Designing a nanobody against a Sphingomonadales transcription elongation factor

This site on a Sphingomonadales transcription elongation factor mixes acidic side chains, small nonpolar ones and exposed backbone, across loops, strands and a little helix. A binder has to cover the nonpolar surface while giving partners to the polar groups it takes away from water. The structures here are computed, and each change in binding comes from a prediction model's assessment of the interface, not from a measurement.

Target sequence: MAGLAGINPEPATTAADVARGVCRLFAQQGLVAIPEVSLPNGRRTDLTAIDAKGRITIVEIKVSRADLHGDGKWPDYCDWCDRFYWALASGLDPAILETEGYRRETSGLIVADRYGAAVVREAASCNIAPARRKAELLRIGRLAMRRSMVAADPELAVGWNEG

Starting nanobody: DVQLVESGGGLVQPGGSLRLSCAASGRGFRDLTMGWFRQAPGKAREFVVAIFLNDTTKDAVSLEGRFTISRDNAKNTVYLQINSLRPEDTAVYYCASVYFLSELRRITPSLFNYWGQGTLVTVSS

In silico complex, binder last:
């Protein structure tokens, strides 16, 4: 019996695809974002976004079921942002985070492909200290400006420390 | 996972109307993008209409608005309303779904993970 000939599996949605879709959603909401922000606690975000009022959103991207098994340390991000979201690649069942013991009272959930994203669960507010938010905004702003300078002139990267 | 069961197919006369149903089982129905596809004998499976998480819809322009999708979240069911039926609408109609799809994408069958078995619609004089 012939199967459904000519239907090829869609290529897997990558972390870059998810980031692109999430950034499109954020832009529609008035946020701007940069990738891969190192935090003083030793973690690195997949995306860090800020809105016009200086509120910070951190996003962690998951693109496979294997990604979903390992990370009980997401509360460490809540000390560094106003809202925290998981972003799940298109095609993955969002309920996995709730049925596998990863249910979190404060984390949100976004689903995305490379063309856009949707919020499935809204994040609750984390309680970032106001002084920490101000310091983080400055640090994030300087990181973004440095990256922009290096993109225009890669020789600037040779003399800079990111510590 | 998600199982989809179509119903409502059958024999209809040209100019008639028909409503197909697709019942989804499992949790997370509201998180699914739902669509209808069809496959006529000797042809490739083609996109008919989809409904997205925000309840906006997108249809194939070539079908001239004769095909309308709706969903009933309380019943975990999507419907396909087909009006002004023509003989060329004779096909097996498939319900399909995927957890999230941006409405900006070109819709193809390869984007959908879950499929029903199909229901036959025959339009004959």
């Amino acid at each position: 019996m012939a199967g459904l000939a000519g239907i090829n599996p869609e290529p897997a949605t990558t972390a870059a695809d998810v980031a692109r879709g999430v950034c499109r959603l954020f832009a529609q909401q008035g946020l701007v974002a940069i990738p891969e922000v190192s935090l003083p606690n030793g973690r690195r975000t997949d995306l860090t976004a800020i809105d016009a009022k200086g509120r910070i959103t951190i996003v962690e991207i998951k693109v496979s079921r294997a990604d979903l098994h390992g990370d009980g340390k997401w509360p460490d991000y809540c000390d560094w942002c106003d809202r925290f979201y998981w972003a799940l690649a298109s095609g993955l069942d969002p309920a996995i985070l709730e049925t596998e013991g990863y249910r979190r009272e404060t984390s949100g959930l976004i689903v995305a492909d490379r063309y856009g994203a949707a919020v499935v669960r809204e994040a609750a507010s984390c309680n970032i200290a106001p002084a920490r938010r101000k310091a983080e905004l400055l640090r994030i702003g300087r990181l973004a400006m440095r990256r922009s300078m290096v993109a225009a002139d890669p020789e600037l990267a040779v003399g800079w420390n990111e510590g | 996972d998600v199982q989809l069961v179509e119903s409502g197919g059958g024999l209809v006369q040209p100019g008639g109307s028909l409503r197909l149903s697709c019942a989804a089982s499992g949790r997370g129905f509201r998180d699914l993008t739902m669509g209808w596809f069809r496959q006529a004998p000797g042809k490739a499976r083609e996109f008919v209409v989809a409904i997205f998480l925000n309840d906006t819809t997108k249809d194939a322009v070539s079908l001239e608005g004769r095909f309308t999708i709706s969903r009933d979240n309380a019943k975990n069911t999507v419907y396909l309303q087909i009006n002004s039926l023509r003989p060329e609408d004779t096909a097996v109609y498939y319900c399909a779904s995927v957890y999230f799809l941006s409405e900006l994408r070109r819709i193809t069958p390869s984007l959908f993970n879950y499929w029903g078995q199909g229901t036959l619609v025959t339009v004959s004089s």

Residues are numbered sequentially along each chain, not by an antibody scheme. Every mutation is in the binder, and each variant is built on the running best, initially the starting design.

1. S102N and R105D alter CDR3, where Ser102 hydrogen-bonds through its backbone to target Asp113, Arg105 forms salt bridges with target Glu10 and Asp113, and both lie against target Tyr115. Does the variant gain or lose affinity? It is predicted to lose a great deal, and no reliable pose emerges. An aspartate facing acidic residues probably repels them, though the asparagine may share the blame.

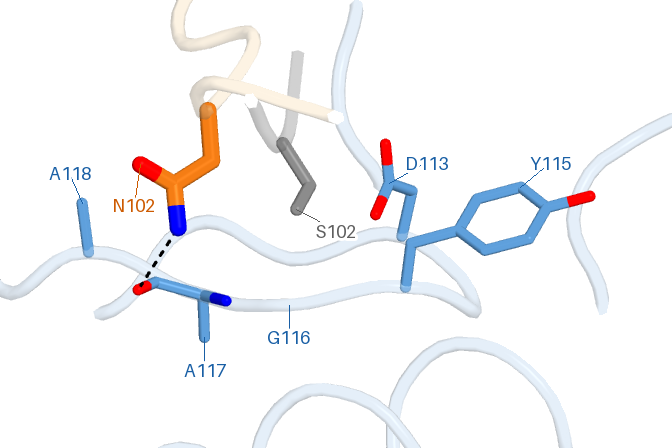
S102N near target Asp113, Tyr115 and Gly116, with the old side chain gray, the new one orange and the target's residues blue. In every panel, a dashed line is a polar contact in that particular model; the text counts only contacts that most of the models share.

2. V98I and Y99L change neighbors in CDR3. Val98 only grazes target Ser90 and Gly91, while Tyr99 pairs backbone to backbone with Gly91, covers the target loop through Pro94 and hydrogen-bonds to its Asp93. Does the variant hold on more tightly? Seemingly not: its predicted grip loosens sharply, leaving its placement uncertain. Leucine may cover that loop less well than a flat ring, but the mutations cannot be separated.

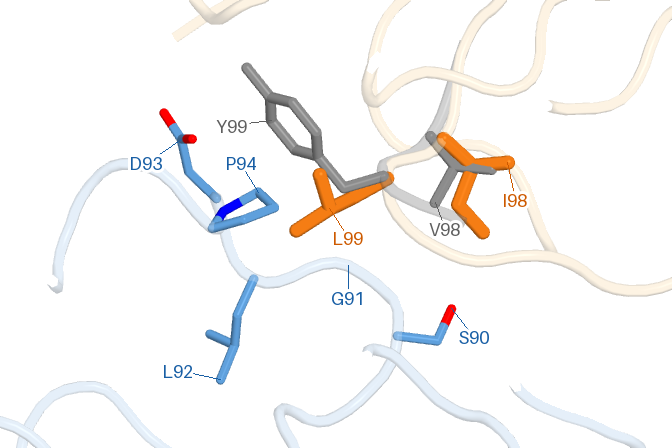
Y99L and V98I, laid onto the earlier design's pose, beside target Ser90 through Pro94.

3. R105K and S110T replace the CDR3 arginine that bridges target Glu10 and Asp113 and a serine that hydrogen-bonds to Glu10. Which direction does binding move? Steeply downward in the prediction, with no trustworthy pose. Lysine keeps the charge but may not span the acids as arginine's broad tip does, and threonine's extra methyl could also interfere.

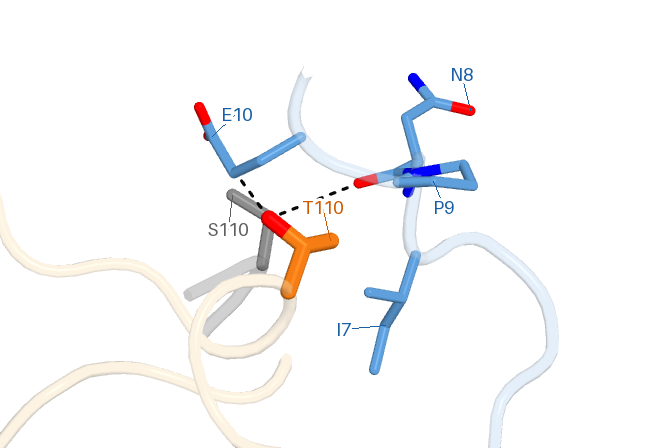
S110T beside target Ile7, Asn8, Pro9 and Glu10.

4. Y99F removes the hydroxyl from the ring lying over target Gly91 through Pro94, and S102G removes the side chain beside target Asp113 and Tyr115. Is affinity gained or lost? The predicted loss is large, and the binder finds no settled position. Glycine may make CDR3 too flexible here, although an effect of the phenylalanine cannot be excluded.

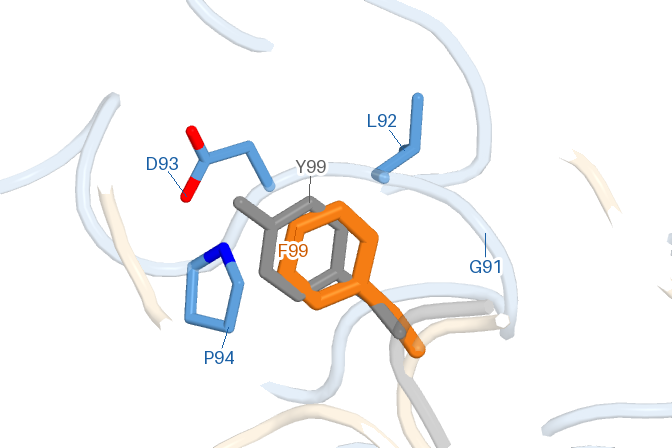
Y99F, laid onto the earlier design's pose, beside target Gly91 through Pro94.

5. D31E lengthens a CDR1 residue resting on target Pro94, while S102L enlarges the serine by target Asp113 and Tyr115. Is the hold any tighter? Apparently not: it is modelled as far looser, without a dependable pose. Leucine could crowd the target's turn, or glutamate could bring its charge too near target Glu98.

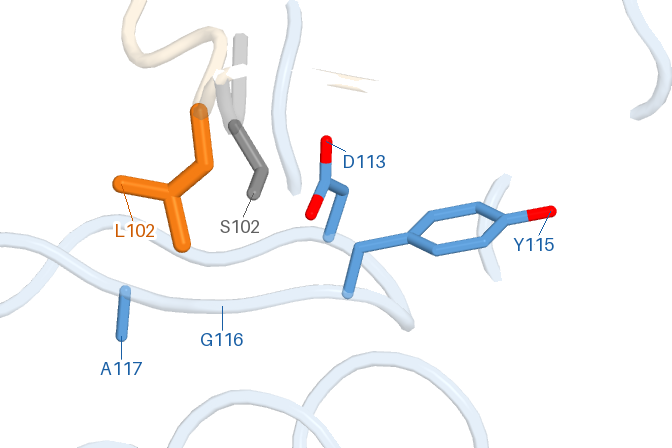
S102L, laid onto the earlier design's pose, near target Asp113, Tyr115 and Gly116.

6. D31F replaces the aspartate on target Pro94, and R106P replaces a CDR3 arginine with no steady target contact. Which way does binding go? Sharply upward, by prediction, and this variant becomes the running best. Phe31 lies against target Pro94, Glu98 and Val120, Pro106 meets target Tyr115, and binder Arg30 gains a salt bridge with Glu98. The ring probably buries more nonpolar surface and proline may stiffen CDR3, so either could deserve the credit.

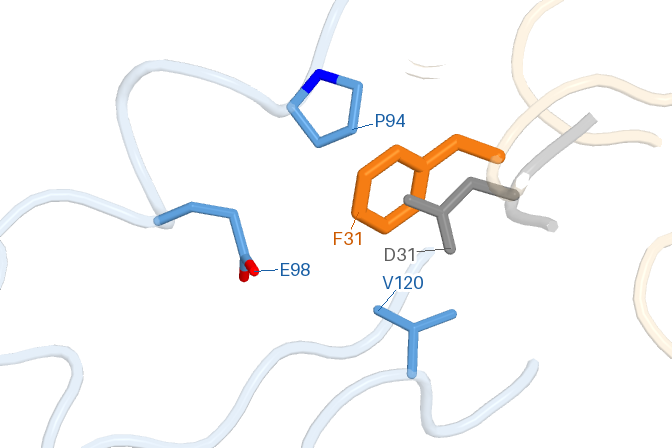
D31F beside target Pro94, Glu98 and Val120.

7. S102R and L111P change the CDR3 serine, now touching target Asp113, Tyr115 and Gly116, and a leucine resting on target Glu10. Does affinity rise or fall? The computed affinity falls a long way, and no convincing pose remains. Arginine may be too bulky despite the nearby acid, or proline may distort the binder's backbone.

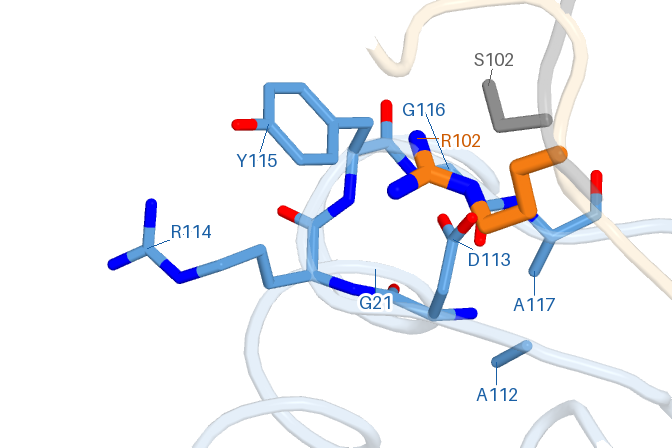
S102R, laid onto the earlier design's pose, near target Ala112 through Ala117.

8. L111V alone shortens that leucine on target Glu10. Does the variant grip more tightly? Seemingly yes: its predicted hold is firmer, and it becomes the running best. Binder Val111 still touches Glu10, while binder Ser110 stops packing against it. These contacts do not explain the gain.

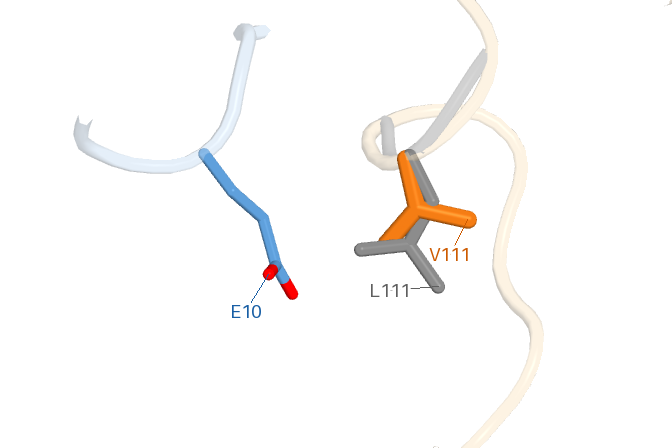
L111V beside target Glu10.

9. F100M and L101I come at the center of CDR3. Phe100 hydrogen-bonds through its backbone to target Ser90 and sits against target Val111, Ala112 and Gly116 through Ala118, whereas Leu101 only brushes target Ser90 and Asp113. Where does binding move? Far downward in the model. Met100 touches only target Val111 and Val120 and lacks the Ser90 bond, while Ile101 stays marginal. Binder Ser102, Ser110 and Val111 also lose packing. Removing the ring is the likelier cause, though it is not isolated here.

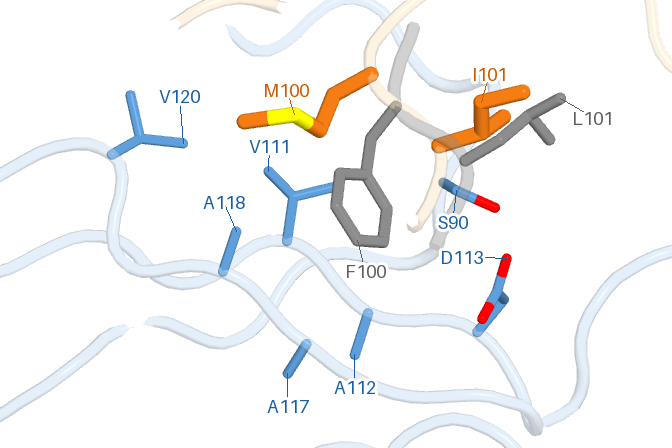
F100M and L101I near target Ser90, Val111, Asp113 and Val120.

10. L101A and L104G trim CDR3 leucines that make only glancing contact, the first with target Ser90 and Asp113, the second with target Tyr115. Does the variant gain or lose affinity? It gains predicted affinity, and both mutations join the running best. The new residues hardly touch the target, but binder Ser102 adds hydrogen bonds to target Asp113 and the Gly116 backbone. Ser102 leaves target Tyr115, and binder Val111 leaves target Glu10. Less bulk may let the loop settle differently, through either mutation or both.

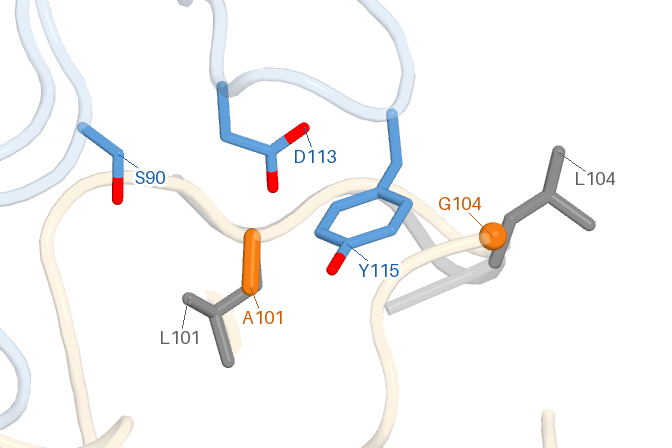
L101A and L104G near target Ser90, Asp113 and Tyr115.

11. F100L alone replaces the ring seated against target Val111, Ala112 and Gly116 through Ala118. Does it hold on more tightly? Seemingly not: the modelled grip is much weaker. Leu100 touches only target Val111 and loses the backbone bond to target Ser90. Binder Ser102 loses its bond to target Gly116, though binder Ser110 gains one to target Glu10. Being nonpolar is apparently not enough, and the site seems to need a broad, flat ring.

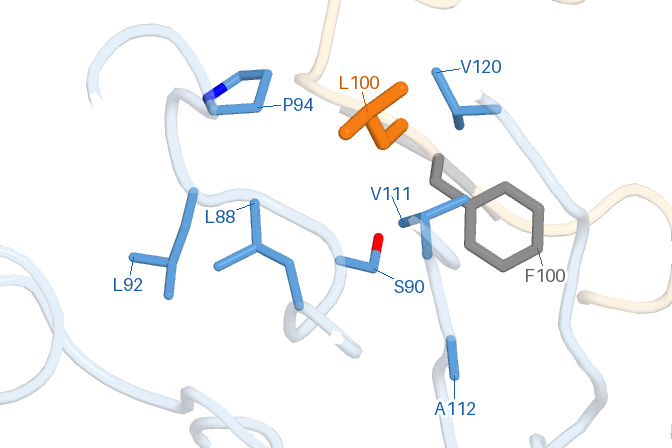
F100L near target Ser90, Val111, Ala112 and Val120.

12. F100L is now paired with R105D, replacing both that ring and the arginine that engages target Glu10, Ser90, Asp113 and Tyr115. Which direction does binding take? The prediction drops steeply and yields no credible pose. F100L alone still had a pose, so the reversed charge probably adds harm of its own.

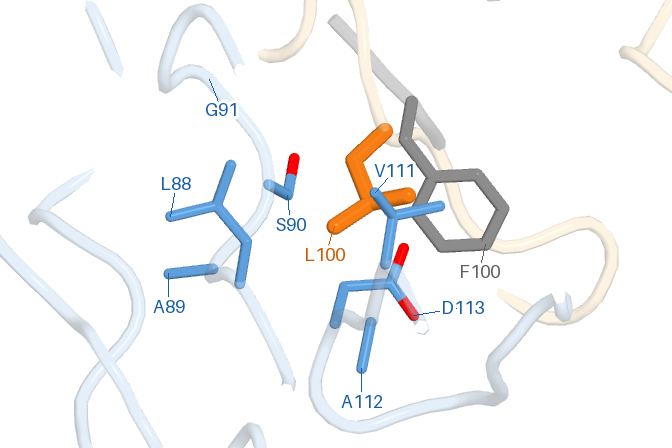
F100L, laid onto the earlier design's pose, near target Ser90, Val111 and Asp113.

13. L53I in CDR2 changes a residue skimming target Val111 and Val120, and V98T changes one skimming target Ser90 and Gly91. Is affinity gained or lost? The model predicts a loss, and the running best stands. Ile53 packs against target Ala118 and Thr98 just grazes Gly91, but binder Ser102 loses its bond to target Gly116 and binder Arg105 no longer packs on target Asp113. Changes at the rim may have unsettled CDR3.

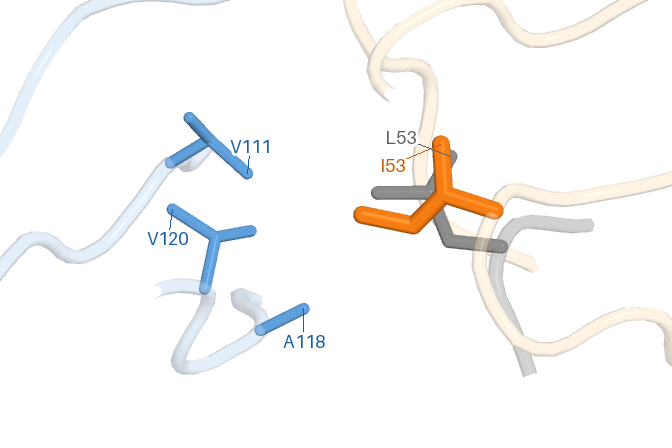
L53I beside target Val111, Ala118 and Val120.

14. F100Y adds a hydroxyl to the ring against target Val111, Ala112 and Gly116 through Ala118. Does the grip tighten? Seemingly not: the predicted hold stays similar, so Phe100 is kept. Tyr100 preserves the ring's contacts and adds a hydrogen bond to the backbone of target Ala117. Binder Arg45 meets target Ile7, while binder Ser102 loses its bond to target Gly116. These changes may roughly cancel.

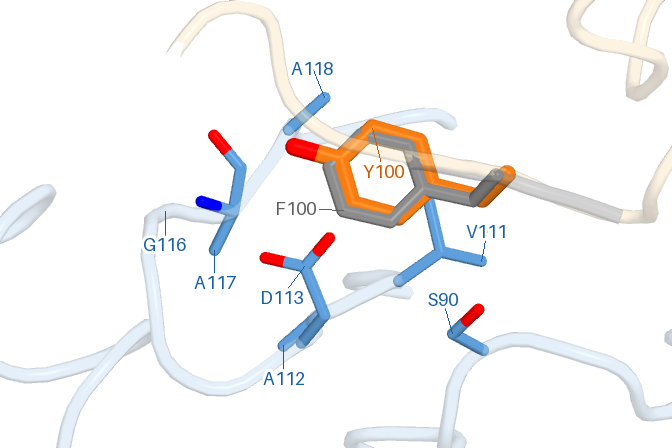
F100Y near target Ser90, Val111 and Gly116 through Ala118.

15. Y99H swaps the ring covering target Gly91 through Pro94, and N113Q lengthens a CDR3 residue that scarcely reaches Gly91. Which way does binding move? Nowhere much: the prediction stays about flat, and the running best is unchanged. His99 keeps the backbone pairing and most of the packing but misses Pro94. Binder Gln113 hydrogen-bonds to the Gly91 backbone, and binder Ser110 to that of target Asn8. A smaller ring seems tolerable, perhaps helped by these new bonds.

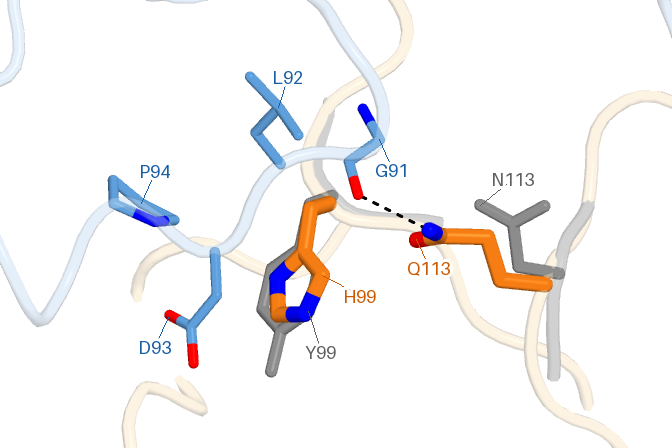
Y99H and N113Q beside target Gly91 through Pro94.

The best design overall is variant 10, carrying D31F, L101A, L104G, R106P and L111V. It is predicted to bind far better than the start, with a confidently modelled interface.

Final nanobody: DVQLVESGGGLVQPGGSLRLSCAASGRGFRFLTMGWFRQAPGKAREFVVAIFLNDTTKDAVSLEGRFTISRDNAKNTVYLQINSLRPEDTAVYYCASVYFASEGRPITPSVFNYWGQGTLVTVSS

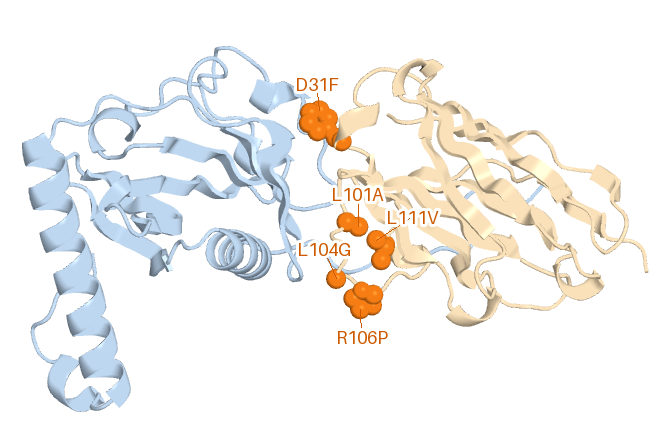
The whole final complex, with the target pale blue, the binder pale orange and the side chains that differ from the start as orange spheres.

The predictions favor an interface carried by CDR3. Binder position 100 wants phenylalanine or tyrosine against target Val111, Ala112 and Gly116 through Ala118. Position 99 suits a ring over the target's Gly91 loop, with backbone paired to backbone. Serine at 102 and arginine at 105 supply hydrogen bonds and positive charge to the patch around target Glu10 and Asp113. Every variant replacing either fared far worse, though always with a second mutation.

Around this core, the models favor binder Phe31 over target Pro94 and Val120 together with Pro106 against target Tyr115, with binder Arg30 pairing with target Glu98. They also favor valine at binder position 111 and small residues at 101 and 104, tested as a pair. They argue against leucine or methionine at 100, negative charge at 105 and, less certainly, bulk at 102.